The binder covers a surface of the DUF6892 domain-containing protein made largely of loops, rich in glycine and acidic residues, beside a short helix that presents a methionine. The binder is a 91-residue miniprotein that meets this surface with a helix, several strands and a long loop.

Target sequence: MSDSPETQPAGDLPSDAIDFADLNFKLAVIQELMYEQELLTPQFVLTDFLEEHVDREVDLSKEISEPIPEVLEYFRSLPVPTEFAPAVEELFQDGGNDIYMEIAPQWSGEDSTFDIADFTDTRHFPNLSAMTLLGVDEEVLDGLRRKGIDAQLL

Starting binder: LEEELERLLRDSAERYGADRVVDFPDLRLLLRPLQLTEQRDDEEGRMVQTFRDPESGRSVRVTFRVEDPAGDEPRAGRRTRVRIYDIEFLQ

The predicted pose of the binder on its target:
């Protein structure tokens, strides 16, 4: 990171980043932009990140069924520029999504770890027309459909 | 480990009728005691994970893709499944 106050190089913060209300919604957006469309760069690579940014030894034999805290914080703080919002036309949550394997390499896809709880973030995405979601009930799906989003449970 | 993976694949063939499709939690249970040493995507977009057995020092590399629950299956009782494309036992 640059030491310059208020004039950090590109890649620290764009001038206008999306303010997400739900982290798991943000993770689904990052999956689409970083891994599916390759618009949000550079792509996160777990082993490089652990070597470069984490001072503690992460025990890769014990707790990687649950989120690695430093990785989760990286994605929580990652700016997603508002200029990419129109590119998001579909969100697809599934246990094999790259971002989930980077956060929790031995996660099995079977619990609520990445379930989205607050869908107000849909307001940021003018072209979002389809969502496939983990762990939502029909009331939530109906609410999204009233907004014109073809929403379904995975 | 090798015997357990073979059993998992055999049991899955009986349950799903498809070669090399297993329940994801069952695969994870087998791999949990091992140490992750490599994680990447291959050229086809499949997940590659390599695990080392700390007791024997041998490694296994699994190439797989997580599959959506089949759309024609009842929602109740669904489990996440994985299609295994390769299992490689390393020295």
């Amino acid at each position: 990171m640059s030491d310059s106050p208020e004039t950090q190089p590109a890649g620290d913060l764009p001038s206008d980043a999306i303010d997400f209300a739900d982290l798991n919604f943000k993770l689904a957006v990052i999956q689409e932009l970083m891994y599916e469309q390759e618009l949000l760069t550079p792509q996160f690579v777990l082993t490089d990140f652990l070597e470069e940014h984490v001072d503690r030894e992460v025990d890769l034999s014990k707790e990687i069924s649950e989120p690695i805290p430093e990785v989760l914080e990286y994605f929580r703080s990652l700016p997603v520029p508002t200029e990419f919002a129109p590119a998001v036309e579909e969100l697809f949550q599934d246990g094999g999504n790259d971002i989930y394997m980077e956060i929790a390499p031995q996660w099995s896809g079977e619990d609520s770890t990445f379930d989205i709880a607050d869908f107000t973030d849909t307001r940021h995405f003018p072209n979002l027309s389809a969502m496939t979601l983990l762990g939502v009930d029909e009331e939530v799906l109906d609410g999204l459909r009233r907004k014109g989003i073809d929403a379904q449970l995975l | 480990l090798e015997e357990e993976l073979e059993r998992l694949l055999r049991d899955s063939a009986e349950r799903y009728g498809a070669d090399r499709v297993v329940d994801f939690p069952d695969l994870r249970l087998l791999l949990r005691p091992l140490q992750l040493t490599e994680q990447r995507d291959d050229e086809e977009g499949r997940m590659v994970q390599t695990f080392r057995d700390p007791e024997s020092g041998r490694s296994v590399r699994v190439t797989f893709r997580v599959e959506d629950p089949a759309g024609d299956e009842p929602r109740a009782g669904r489990r996440t499944r994985v299609r295994i494309y390769d299992i490689e036992f390393l020295q």

Every structure here, and every gain or loss in binding, is a computational estimate rather than a measurement. Each design makes swaps in the working design, the best binder so far.

## Design 1: positions 24 and 25

F24E and P25Y alter neighbours on the binder's interface helix. Before F24->E/P25->Y, the phenylalanine lies against target M101 and S108, and the proline against target S108 and E110. The pair is predicted to destabilize the complex severely. No reliable placement emerges, but a carboxylate plausibly suits the methionine poorly.

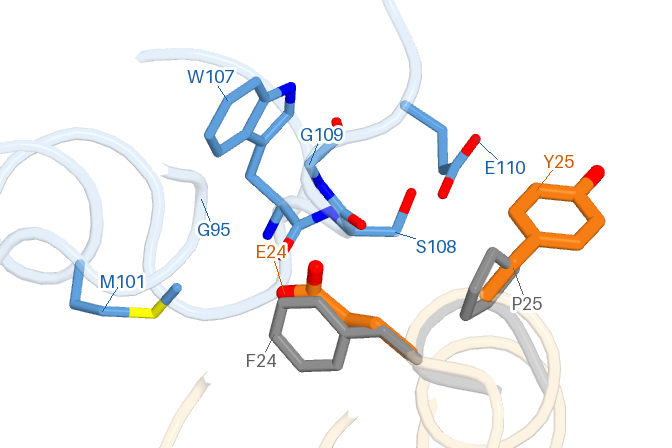
F24->E/P25->Y overlaid on the earlier pose near target M101, S108 and E110, with old side chains gray, new ones orange and target residues blue. These views use one predicted model apiece and draw its polar contacts as dashes; some don't hold up in repeat predictions, and the text doesn't count them.

## Design 2: positions 51 and 80

F51->Y/T80->N changes a ring resting on target Q106 and a threonine hydrogen-bonded to target G109 and E110. This design is predicted to bind far more weakly. Its geometry is uncertain, so neither modest change can be singled out.

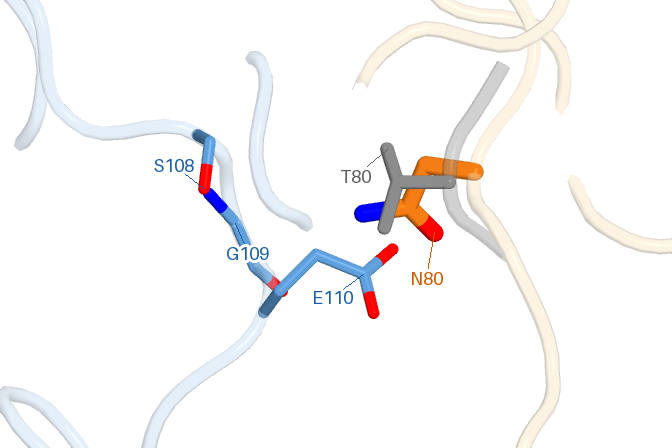
T80->N overlaid on the earlier pose beside target S108, G109 and E110.

## Design 3: positions 25 and 31

P25->L/L31->H replaces the proline against target S108 and E110, and a leucine whose backbone hydrogen-bonds to target Q106. Much weaker binding is predicted, with no dependable structure. Losing proline's compact, rigid ring may contribute, as in design 1.

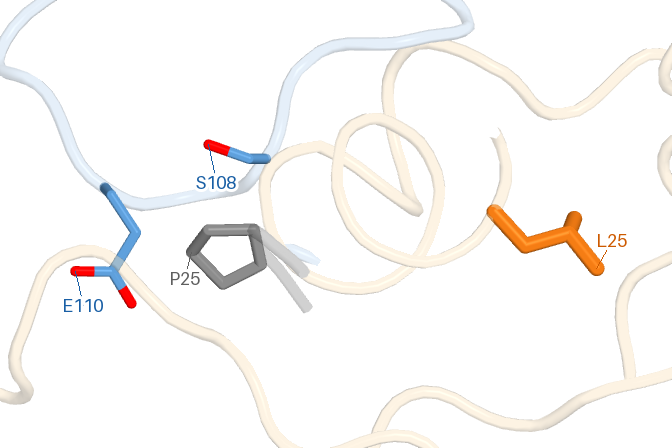
P25->L on the earlier pose, with target S108 and E110.

## Design 4: positions 35 and 51

In Q35->T/F51->H, the original strand residues touch target S61 and Q106, respectively. The swaps are predicted to destabilize the complex greatly. The arrangement is unresolved, though both replacements of F51 add polarity where a plain hydrophobic ring may fit better.

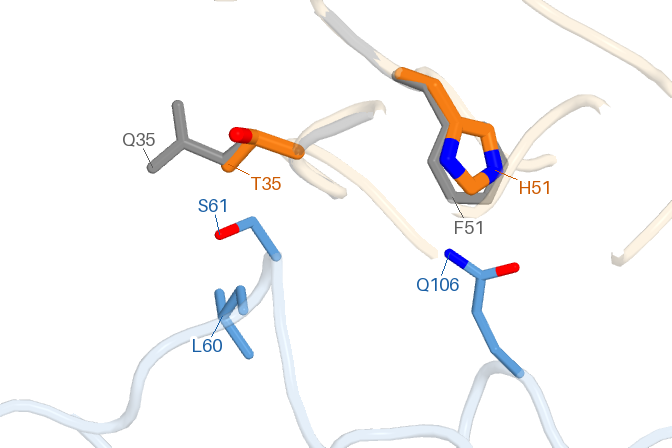
Q35->T/F51->H on the earlier pose, near target L60, S61 and Q106.

## Design 5: positions 24 and 75

F24->M/R75->D exchanges the ring on target M101 and S108, along with a loop arginine lacking any steady contact. The binder is predicted to bind much more weakly and cannot be placed reliably. Flexible methionine may be a poor substitute for a flat ring.

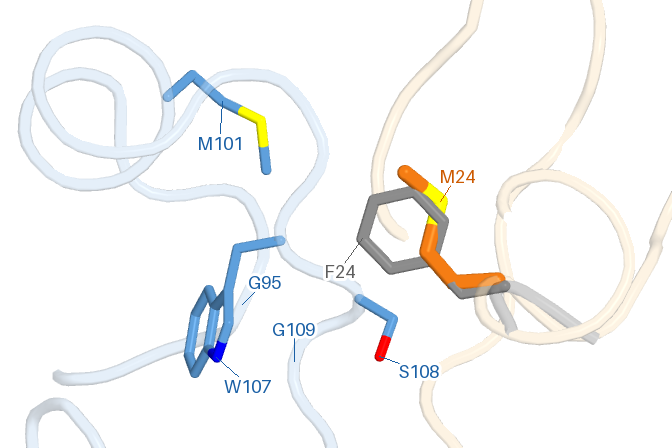
F24->M superimposed on the earlier pose, among target G95, M101 and S108.

## Design 6: positions 28 and 75

R28->Q/R75->Y replaces that same loop arginine and R28, which hydrogen-bonds to the backbone of target P105 and W107 and lies along Q106 and S108. Weaker binding is predicted. The new contacts are uncertain, but glutamine may be too short to reach those carbonyls.

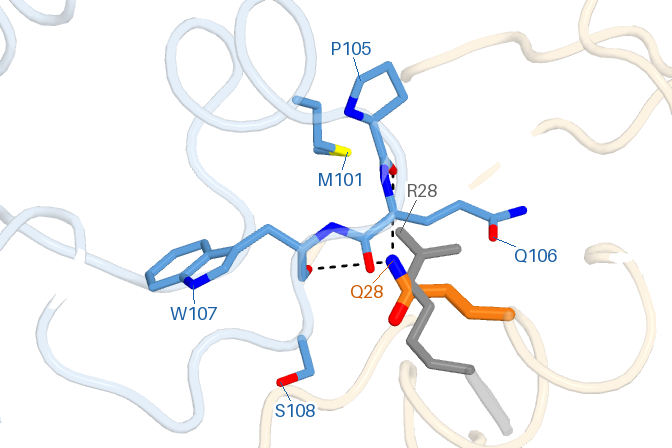
R28->Q with target P105, Q106, W107 and S108.

## Design 7: positions 24 and 66

With F24->L/V66->Y, the residues changed are the ring on target M101 and a valine against target G95 and G96. Strong destabilization of the complex is predicted, without a trustworthy pose. Leucine may underfill its site, or tyrosine may crowd the glycine loop.

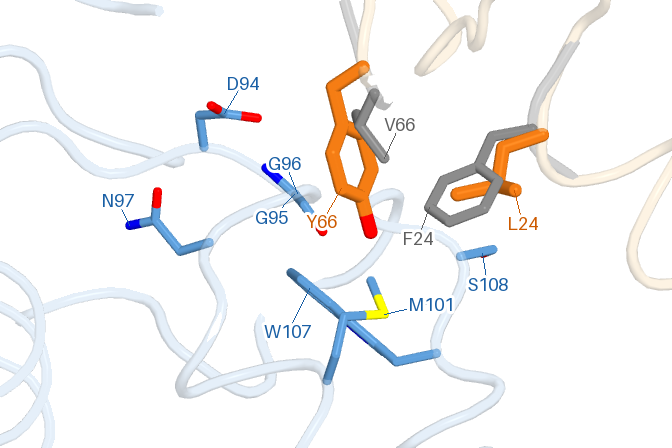
F24->L/V66->Y on the earlier pose, near target G95, G96 and M101.

## Design 8: positions 34 and 78

L34->Q/R78->T alters a leucine that grazes target L60, S61 and Q106, and an arginine hydrogen-bonded to the backbone of target L154. The result is predicted to bind far more weakly. Its placement is unclear, though threonine probably lacks arginine's reach.

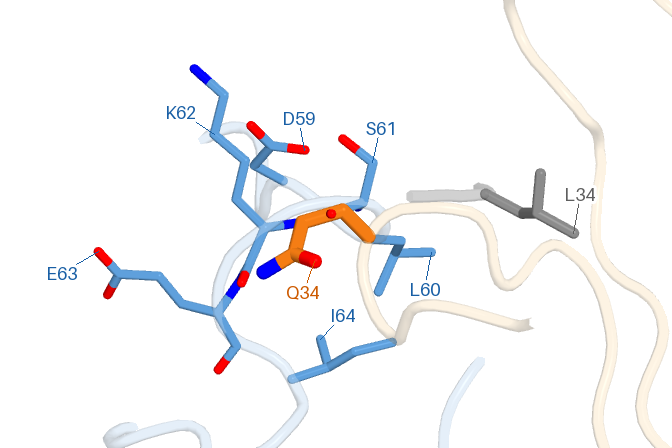
L34->Q overlaid on the earlier pose beside target L60, S61 and I64.

## Design 9: positions 35 and 75

Q35->T/R75->D recombines earlier swaps; Q35 touches target S61, while R75 has no lasting partner. Together they are predicted to destabilize the complex sharply. No reliable structure results, and these sparse contacts do not explain the loss.

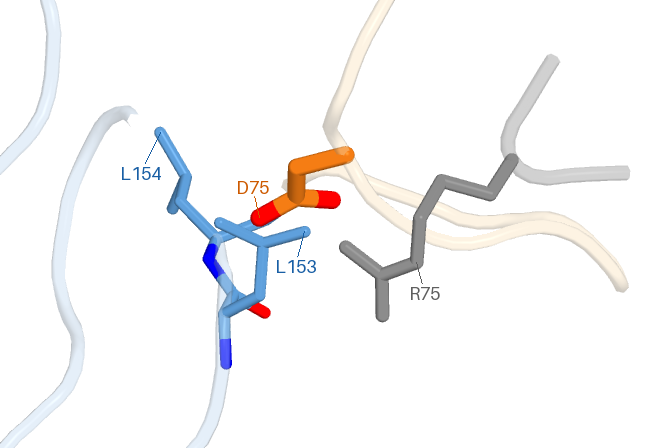
R75->D on the earlier pose, with target L153 and L154.

## Design 10: positions 49 and 78

Q49->Y/R78->I replaces side chains that hydrogen-bond to the target backbone at P105 and L154, respectively. Binding is predicted to be much weaker. The geometry is unsettled, but isoleucine's side chain cannot donate a hydrogen bond, and tyrosine would probably misplace its donor.

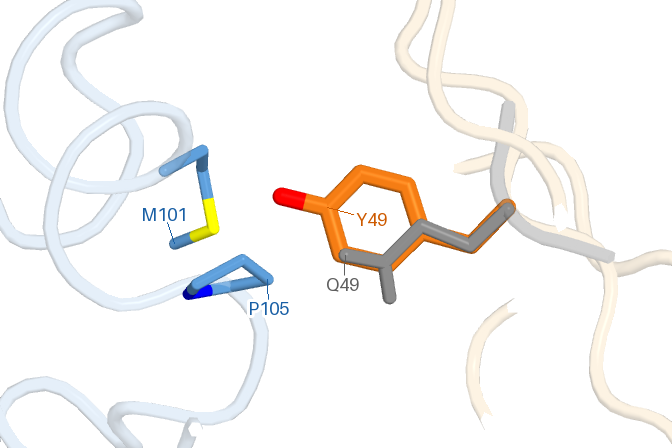
Q49->Y superimposed on the earlier pose near target M101 and P105.

## Design 11: positions 41 and 75

D41->Y/R75->P changes an aspartate close to the like-charged target D98, plus the unengaged loop arginine. This pair is predicted to stabilize the complex, and both swaps enter the working design.

Y41 nestles against target Y35, Q43, V45, D98 and E102, hydrogen-bonding to E102, while P75 only brushes target L153 and L154. The binder shifts: its Q39 gains a hydrogen bond to target E102, and its R28 loses the one to target W107. Trading charge repulsion for aromatic packing is the likeliest reason, although proline may also help by stiffening the loop.

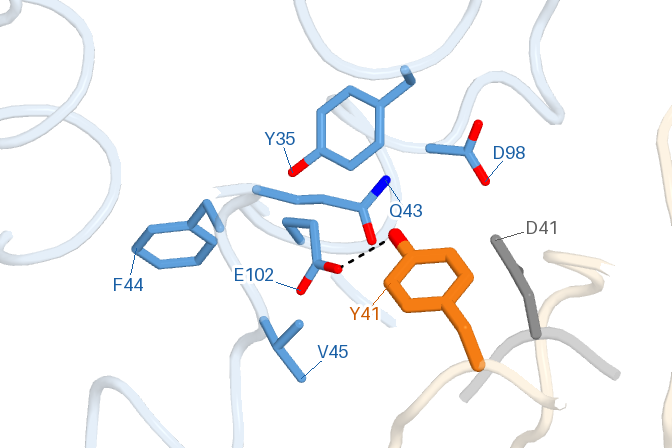
D41->Y among target Y35, Q43, V45, D98 and E102.

## Design 12: positions 39 and 66

Q39->L/V66->I alters a glutamine hydrogen-bonded to target T47, M101 and E102, and the valine now against target D94 and G96. The design is predicted to bind far more weakly, with no dependable pose. Leucine cannot make glutamine's side-chain bonds, and extra bulk at 66 may again be unwelcome.

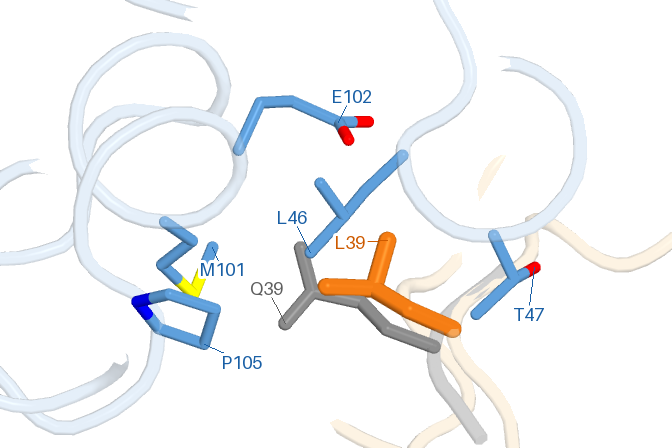
Q39->L with target T47, M101 and E102.

## Design 13: positions 34 and 49

Before L34->S/Q49->W, the leucine's backbone hydrogen-bonds to target Q106, and the glutamine bonds to the backbone of target P105. The swaps are predicted to destabilize the complex greatly. Placement is uncertain, but as in design 10, an aromatic residue may be too bulky at 49.

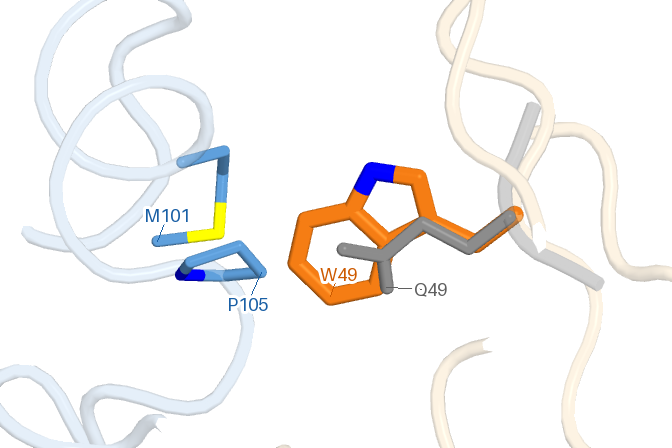
Q49->W on the earlier pose, beside target M101 and P105.

## Design 14: positions 34 and 71

L34->T/G71->N changes the same leucine bonded to target Q106, and a loop glycine without steady target contact. This binder is predicted to bind more weakly. T34 loses the bond and merely skims target L60, S61 and Q106, while N71 finds no partner. Binder F64 gains contact with target M101, but binder Q39 and Y41 lose some packing, suggesting a disturbance that spreads along the strand.

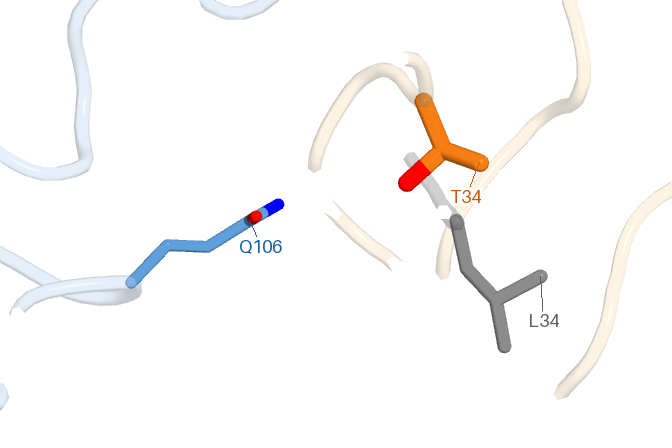
L34->T beside target Q106.

## Design 15: positions 41 and 78

Y41->I/R78->V replaces the tyrosine spanning target Y35, Q43, V45, D98 and E102, and an arginine now only grazing target L154. Much weaker binding is predicted. No clear pose emerges; isoleucine lacks both the broad ring and the hydroxyl, which may account for the loss.

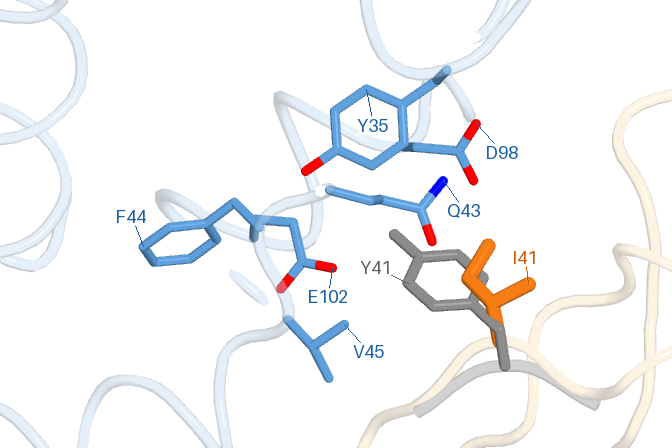
Y41->I overlaid on the earlier pose among target Y35, V45, D98 and E102.

## Design 16: positions 40 and 68

R40->K/D68->P changes residues in glancing contact with target V45 and F92, respectively. The design is predicted to bind far more tightly, and both swaps are carried forward.

K40 remains marginal, but P68 settles against target F92. Its neighbour P69 now meets target F92 and L154, and binder F24 regains target S108, although binder R79 loses a salt bridge to target E110. Proline probably supplies a nonpolar face while preorganizing the loop, but its effect is not separated from lysine's.

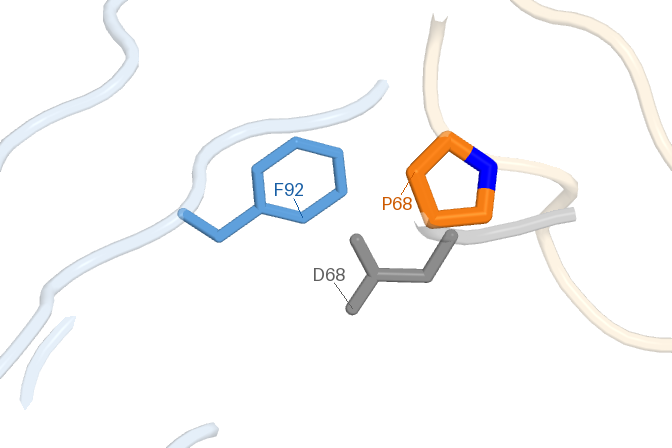
D68->P beside target F92.

## Design 17: positions 41 and 47

Y41->K/M47->H replaces the tyrosine lying across target D98 and E102 and their neighbours, and a methionine against target M101. A large destabilization of the complex is predicted. K41 forms a salt bridge with target D98, while H47 contacts target D98 and M101 and hydrogen-bonds to the backbone of G96. These gains apparently cannot repay the lost tyrosine packing. Binder F24 also loses contact with target G95 and G96.

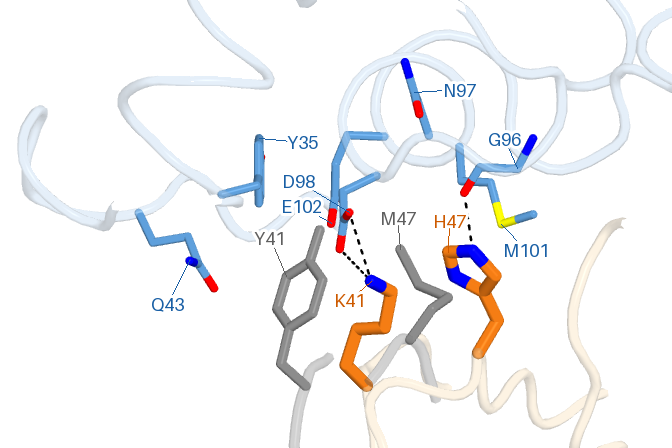
Y41->K/M47->H with target G96, D98, M101 and E102.

## What the predictions favor

Design 16 ranks best overall. It carries R40->K/D41->Y/D68->P/R75->P and is predicted to bind far more tightly than the start.

Final binder: LEEELERLLRDSAERYGADRVVDFPDLRLLLRPLQLTEQKYDEEGRMVQTFRDPESGRSVRVTFRVEPPAGDEPPAGRRTRVRIYDIEFLQ

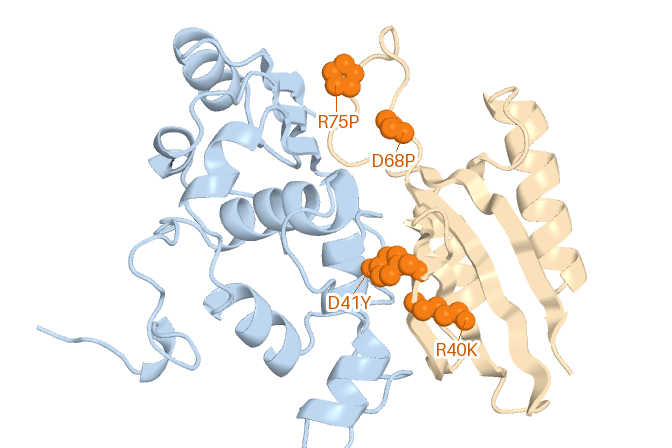
The final complex, with the target pale blue, the binder pale orange and side chains that differ from the start as orange spheres.

Because the swaps come in pairs, preferences at single positions are inferences. The predictions favor tyrosine at binder position 41, covering the patch around target D98 and E102, and a proline-rich loop (68, 69 and 75) against target F92, L153 and L154. They also favor keeping binder F24 and M47 on target M101, binder F51 on target Q106, a small valine at 66 beside the glycine loop, and binder P25 and L34. Long hydrogen-bond donors, binder R28, Q39 and Q49, suit the exposed backbone of target M101 and P105.

They disfavor an acidic side chain beside target D98, loss of the aromatic rings at 24 and 41, and added bulk at 49 or 66. Although this surface is acidic, they do not favor giving up broad aromatic packing for a salt bridge.